Interviewer: What surface of the target does the binder cover?

Designer: A mostly helical face of a phage protein, bordered by loops and a short strand, where acidic and hydrophobic side chains mix. Every structure and binding outcome here is a model's prediction, not a measurement.

Interviewer: The target sequence is: MKINTTIKIQGQEFTGIVTIDSYNIDEEYMEDFLAGEEEGIDEIRSWVDHKMGDISKVKASYKNGSLVATYSVGRGLKAEIELDYSSMATSEDMEDLDKESIEDMANELILATLEITKVEAA

The starting nanobody, numbered sequentially along its chain, is: QVQLVESGGGLVQPGGSLRLSCAASGFTFSDYLMNWYRQVPGQGLEWVTSILVEGLTLYADSVKGRFTVSRDNPKSTVSLQMNSLKPEDTGVYYCMARHKKYVGDKHWGQGTQVTVSS

The two are predicted to dock like this:
């Protein structure tokens, strides 16, 4: 089932398609979701979160004071963003990090601020 | 059942030290990054420190050089060594676990009180 999904990362919005396995979703929740009812929307949001967690990838690089990352969920959702790392590190701290640590920090900054703000049938 | 249980809070004089501990159960601890937050009276919740899955430590500017976070994956514990404590460090300290992948998978402890007063 294709879900039109809007996410927010550090206040910036991104929209794309996340495909979930809807076979095991309770019919009452599915009916509520298709009707726009909050309980159905909340249930589908939880399934989308789980799918995103299973297949998402984070790539990041740090250059000239800028932490730039890509958060991808399959082919249907891609967020390219410059991350504000100032809550967790100075630019001097960032200069000392290796590539793996830069990507780990980017992943934390994304997940700490990531909200699934909208889900709807595509 | 997921549980996070903080301990080690108490009353200490300015310049003193405390060691907080957070014992985790009910999840695969090594898949979670661990955080310390504090609730200061009259202010919002403030991030203090994080220790990432691979062991990278990050600190708020206000605690750098004074606080040290560590984790013990076999024991499913995270610890916060707090040195050179100031009255402004007073608050309720919360341990928080966030899954390295799932946005909705985060858990909070109940908190432990730290009071720095003469």
């Amino acid at each position: 089932m294709k879900i039109n999904t809007t996410i927010k990362i550090q206040g910036q919005e991104f929209t794309g398609i996340v495909t979930i396995d809807s076979y095991n979703i309770d019919e009452e929740y599915m009916e509520d979701f298709l009707a726009g009812e909050e309980e159905g929307i909340d249930e589908i949001r939880s399934w989308v979160d789980h799918k995103m967690g299973d297949i998402s990838k984070v790539k990041a690089s740090y250059k000239n004071g800028s932490l730039v990352a890509t958060y991808s969920v399959g082919r249907g959702l891609k967020a390219e963003i410059e991350l504000d790392y100032s809550s967790m590190a100075t630019s001097e701290d960032m200069e000392d990090l290796d590539k793996e640590s830069i990507e780990d920090m980017a992943n934390e900054l994304i997940l700490a601020t990531l909200e699934i703000t909208k889900v709807e049938a595509a | 059942q997921v549980q996070l249980v903080e301990s080690g809070g108490g009353l200490v004089q300015p310049g003193g030290s405390l060691r907080l501990s957070c014992a985790a159960s009910g999840f695969t601890f090594s898949d979670y990054l661990m955080n310390w937050y504090r609730q200061v009276p009259g202010q919002g919740l403030e991030w203090v420190t994080s220790i990432l899955v691979e062991g990278l430590t990050l600190y708020a500017d206000s605690v750098k050089g004074r606080f040290t976070v560590s984790r013990d994956n076999p024991k499913s514990t995270v610890s916060l060594q707090m040195n050179s404590l100031k009255p402004e460090d007073t608050g309720v300290y919360y341990c928080m676990a966030r899954h390295k992948k799932y946005v909705g998978d985060k858990h909070w402890g109940q908190g432990t009180q730290v009071t720095v007063s003469s």

The start has no reliable docking position, so its contacts are unknown. Should R98L, in the binder's CDR3, bind worse?

Designer: No, predicted binding is about the same. L98 rests against the target's L111 and A112, a suitable hydrophobic pairing, but the start remains the incumbent.

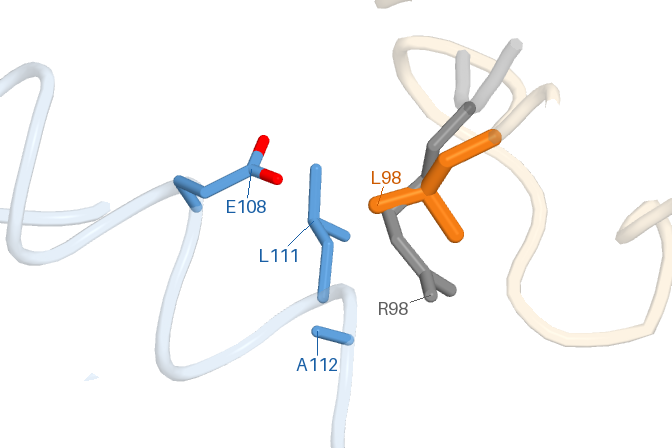
Binder mutation R98L near target E108, L111 and A112, with the old side chain gray, the new one orange and target residues blue. Throughout, dashed lines are the polar contacts of just the one model drawn; the description keeps to bonds found in a majority of the models.

Interviewer: Does L52S/Y102W, in CDR2 and CDR3, reduce affinity?

Designer: Yes, predicted affinity falls. This variant also fails to dock convincingly, so contacts cannot explain why.

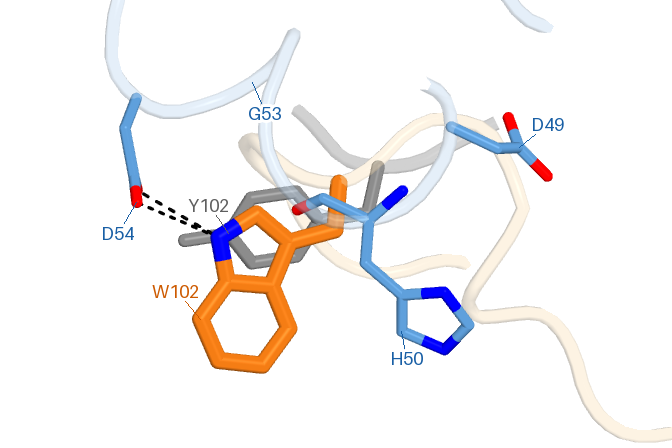
Y102W beside target D49, H50, G53 and D54.

Interviewer: Is L52P/Y102F/G104I, in those same loops, neutral?

Designer: No, it is predicted to be detrimental. Placement stays uncertain, though adding proline and removing glycine could both restrict loop shape.

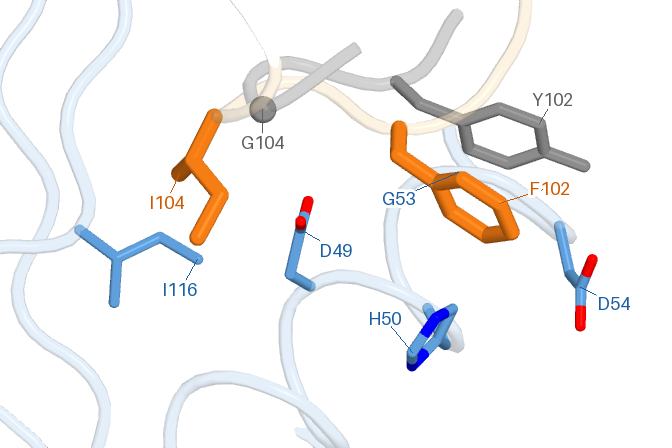
Y102F/G104I near target D49, H50, D54 and I116.

Interviewer: Is L52K/E54H/R98N an improvement?

Designer: No, it is modelled as on par. CDR2 becomes more positive and CDR3 less so, without any dependable interface emerging.

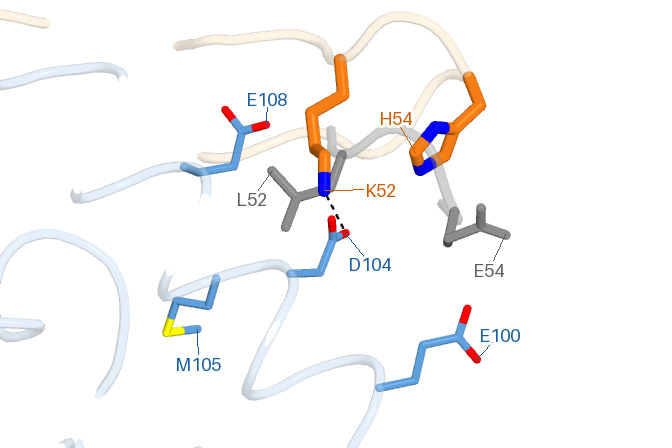
L52K/E54H near target E100, D104, M105 and E108.

Interviewer: Should V103I, in CDR3, bind worse than the start?

Designer: No, it should bind better, and it becomes the incumbent. I103 nestles against the target's D49, L114 and I116, and its backbone hydrogen-bonds to D49. The extra carbon probably fills this partly hydrophobic spot more fully.

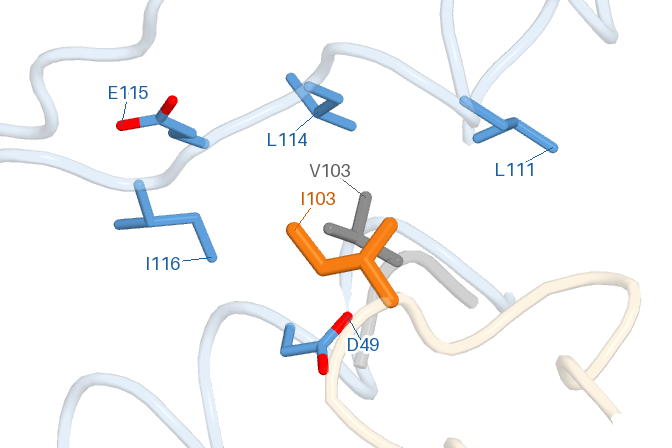
V103I among target D49, L114 and I116.

Interviewer: The binder's L33, in CDR1, now touches target E108, while E54 has no stable partner. Does L33Y/E54S reduce affinity?

Designer: No, predicted affinity rises greatly, and both mutations carry forward. Y33 lies against the target's D104, N107 and E108, hydrogen-bonding to D104 and N107. S54 touches E100 and bonds to D104 through side chain and backbone. Nearby, binder L52 reaches M105 and the V53 backbone bonds to D104. Hydroxyls suit this acidic helix, and removing glutamate may relieve repulsion, but the credit is shared.

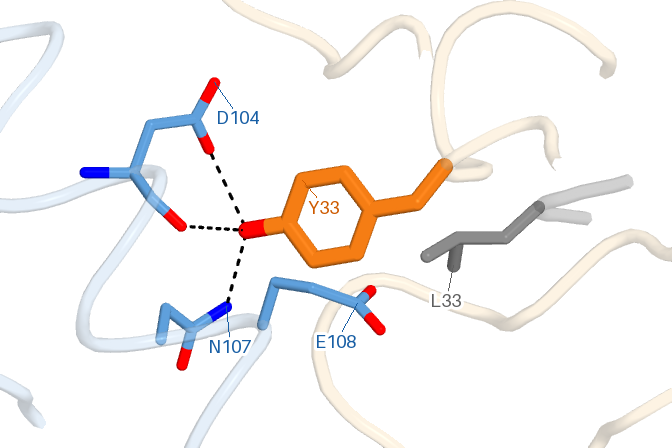
L33Y beside target D104, N107 and E108.

Interviewer: Binder L52 touches target D104, M105 and E108, and the K100 backbone bonds to N107. Binder Y102 rests on H50, G53 and D54, also bonding to D54. Is L52E/K100G/Y102V neutral?

Designer: No, it is predicted to be very detrimental, and docking becomes unreliable. Possible causes include a carboxylate among the target's acids, a floppier loop and the missing tyrosine.

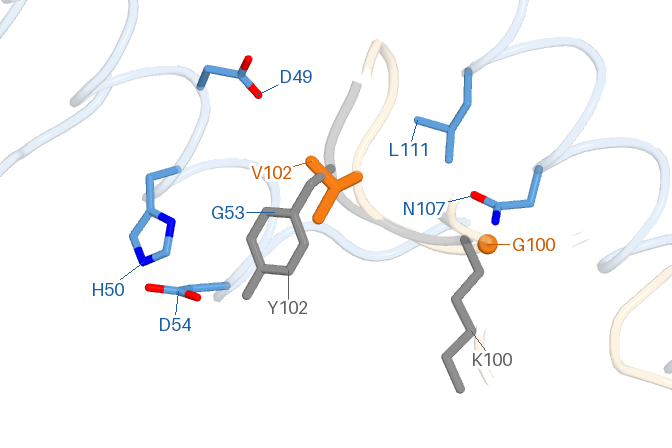
K100G/Y102V, overlaid on the earlier design's pose, near target H50, D54, N107 and L111.

Interviewer: Binder Y33 holds target D104 and N107, S50 grazes M88, and R98 salt-bridges to E108 while touching L111 and A112. Is Y33G/S50D/R98E an improvement?

Designer: No, it is a large predicted step backward, with no trustworthy placement. Removing the ring while bringing more acid to an acidic surface probably explains it.

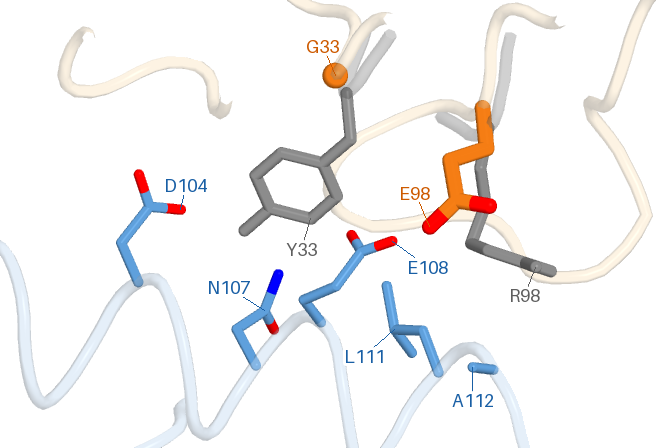
Y33G/R98E near target D104, N107, E108 and L111.

Interviewer: In CDR2, L52 covers target D104, M105 and E108, and L56 touches L97 and S101. Should L52S/L56N bind worse?

Designer: Yes, it should bind far worse, and the model cannot place it firmly. Small polar residues likely leave the target's M105 and L97 without hydrophobic partners.

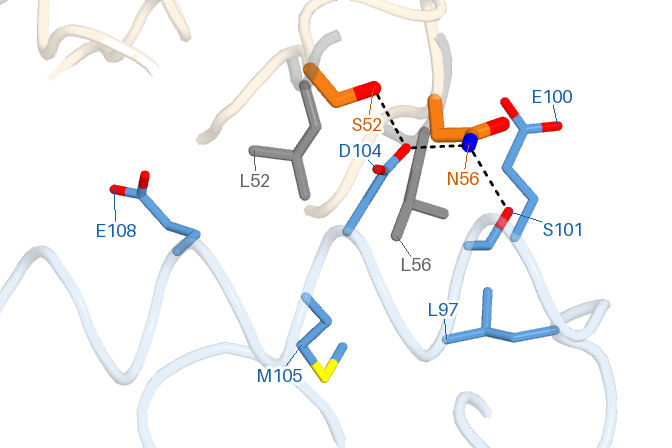
L52S/L56N near target L97, S101, D104 and M105.

Interviewer: Binder Y33, L56 and Y102 meet the target around D104, L97 and D54 respectively. Does Y33S/L56Y/Y102D reduce affinity?

Designer: Yes, predicted affinity drops sharply, again without a clear pose. Serine probably lacks tyrosine's reach, and aspartate may repel D54, though no mutation can be blamed alone.

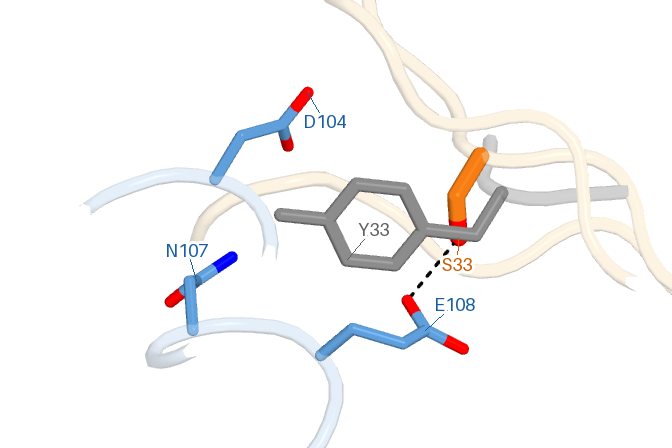
Y33S beside target D104, N107 and E108.

Interviewer: Binder L56 touches target L97 and S101, while L58 touches M88 and M105. Is L56W/L58V neutral?

Designer: No, it is predicted to be detrimental. W56 bonds to the M88 backbone and touches A89, D93, L97 and M105, while V58 keeps only M88. Binder L52 and S54 find new neighbours, but S54 leaves E100, framework W47 leaves M88, and framework K64 loses its salt bridge to D93. The bulky ring may gain local contacts by shifting the wider interface.

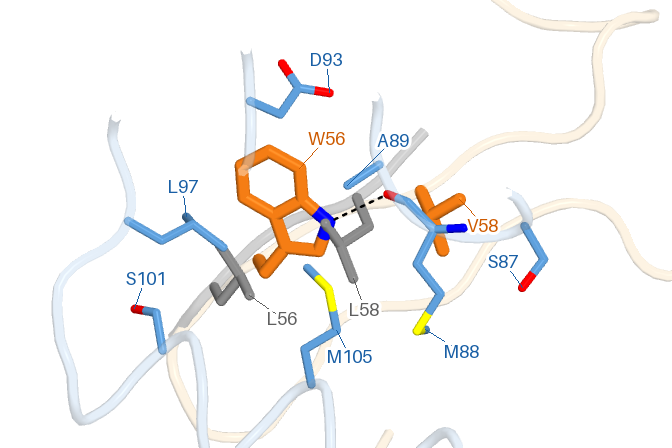
L56W/L58V near target M88, D93, L97 and M105.

Interviewer: Binder Y33 and S54 both hydrogen-bond to target D104. Is Y33H/S54T an improvement?

Designer: No, it is a large predicted setback. T54 keeps serine's contacts, and H33 keeps N107 and E108 but loses D104. Binder V53 also loses D104, and L52 leaves M105. That suggests histidine is too short, although threonine's added methyl could contribute.

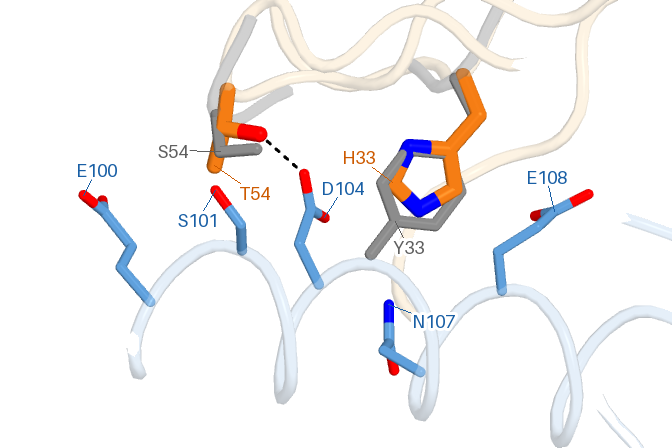
Y33H/S54T near target E100, D104, N107 and E108.

Interviewer: Should L52T alone, replacing the leucine against target D104, M105 and E108, bind worse?

Designer: Yes, it should bind far worse. T52 gains a hydrogen bond to D104 but gives up M105 and E108, while binder Y33 and V53 each lose a bond to D104. In this pose, leucine's bulk appears to seat its neighbours too.

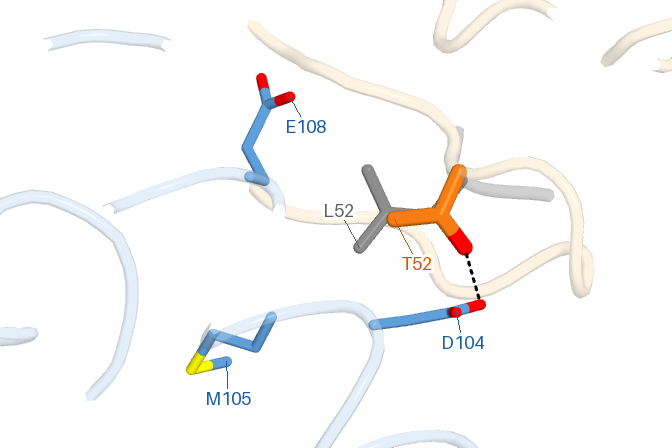
L52T beside target D104, M105 and E108.

Interviewer: Binder S50 skims target M88, R98 pairs with E108 and touches L111 and A112, and D105 in CDR3 has no lasting contact. Does S50N/R98L/D105P reduce affinity?

Designer: No, predicted affinity increases, making this the incumbent. L98 gives up the salt bridge but keeps L111 and A112, while binder N50 and N35 now hydrogen-bond to E108. The I103 backbone regains its bond to D49. Less favorably, L58 leaves M88 and binder D61 approaches the like-charged D93. P105 makes no steady contact but might stiffen the loop. R98L alone was neutral in the starting design, so the gain may depend on the combination.

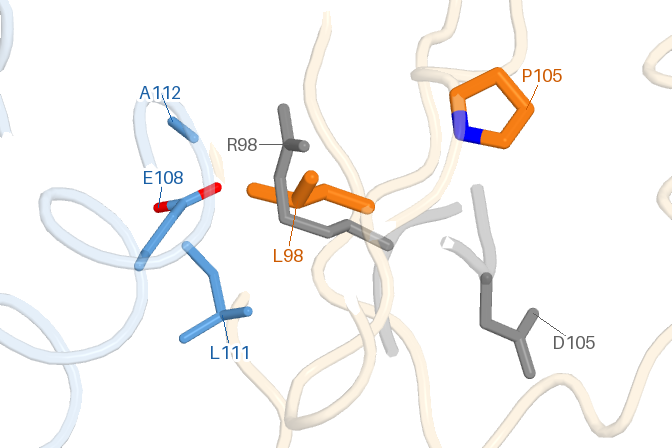
R98L/D105P near target E108, L111 and A112.

Interviewer: Binder L98 sits against target L111 and A112. Is L98I neutral?

Designer: Yes, it is predicted to be neutral, so leucine stays. I98 touches the same residues, suggesting that the patch tolerates either branching pattern.

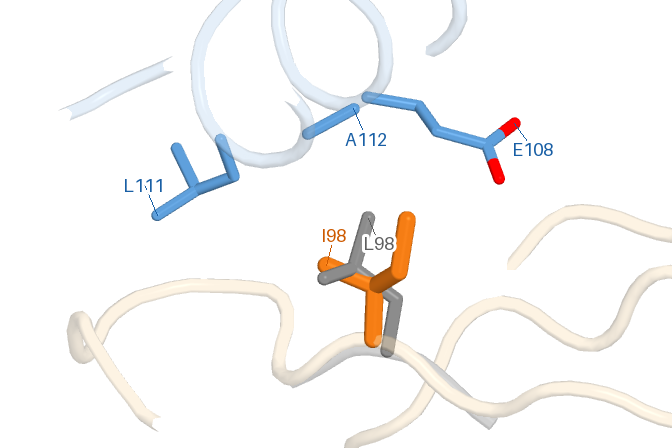
L98I near target E108, L111 and A112.

Interviewer: Binder N50 bonds to target E108, Y102 meets H50, G53 and D54, and I103 meets D49, L114 and I116. Is N50Q/Y102D/I103F an improvement?

Designer: No, predicted binding is far worse, and the pose becomes uncertain. Glutamine may overreach, aspartate may repel D54, and phenylalanine may crowd its site, but these effects cannot be separated.

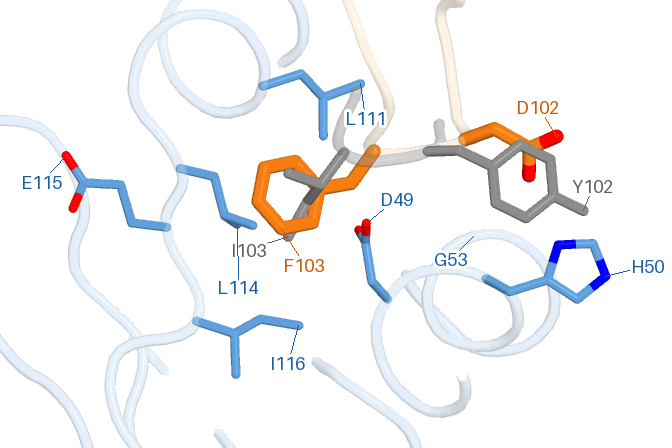
Y102D/I103F near target D49, H50, L114 and I116.

Interviewer: Which design is best overall?

Designer: The one carrying L33Y/S50N/E54S/R98L/V103I/D105P. It has a confidently modelled interface and is predicted to bind far better than the start.

Its sequence is: QVQLVESGGGLVQPGGSLRLSCAASGFTFSDYYMNWYRQVPGQGLEWVTNILVSGLTLYADSVKGRFTVSRDNPKSTVSLQMNSLKPEDTGVYYCMALHKKYIGPKHWGQGTQVTVSS

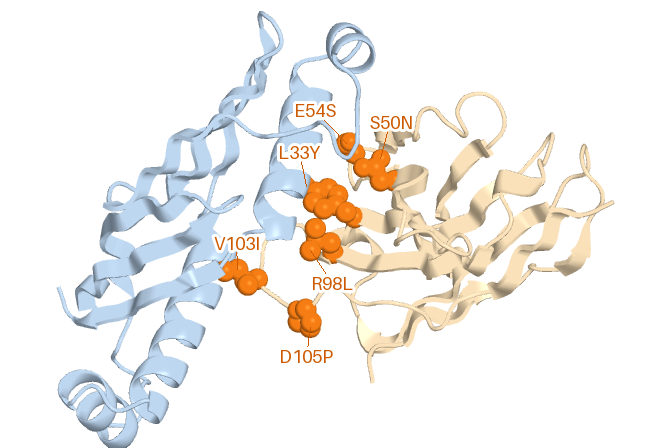
The final complex, with the target pale blue, the binder pale orange and side chains that differ from the start as orange spheres.

Interviewer: What does this target want from a binder?

Designer: The predictions favor neutral hydrogen-bonding groups along its acidic helix: binder Y33 for D104 and N107, S54 for D104, and N35 and N50 for E108. They favor aliphatic side chains beside these: L52 and L58 on M105, L56 on L97, leucine or isoleucine at 98 on L111 and A112, and I103 on L114 and I116. Binder Y102 adds a ring and hydroxyl near H50 and D54, while framework W47 and K64 meet M88 and D93.

The clearest thing to avoid is trading L52 for a small polar residue. With less certainty, because the mutations come in groups, the predictions also disfavor shrinking Y33, replacing Y102, putting large rings at 56 or 103, and adding acids opposite the target's own.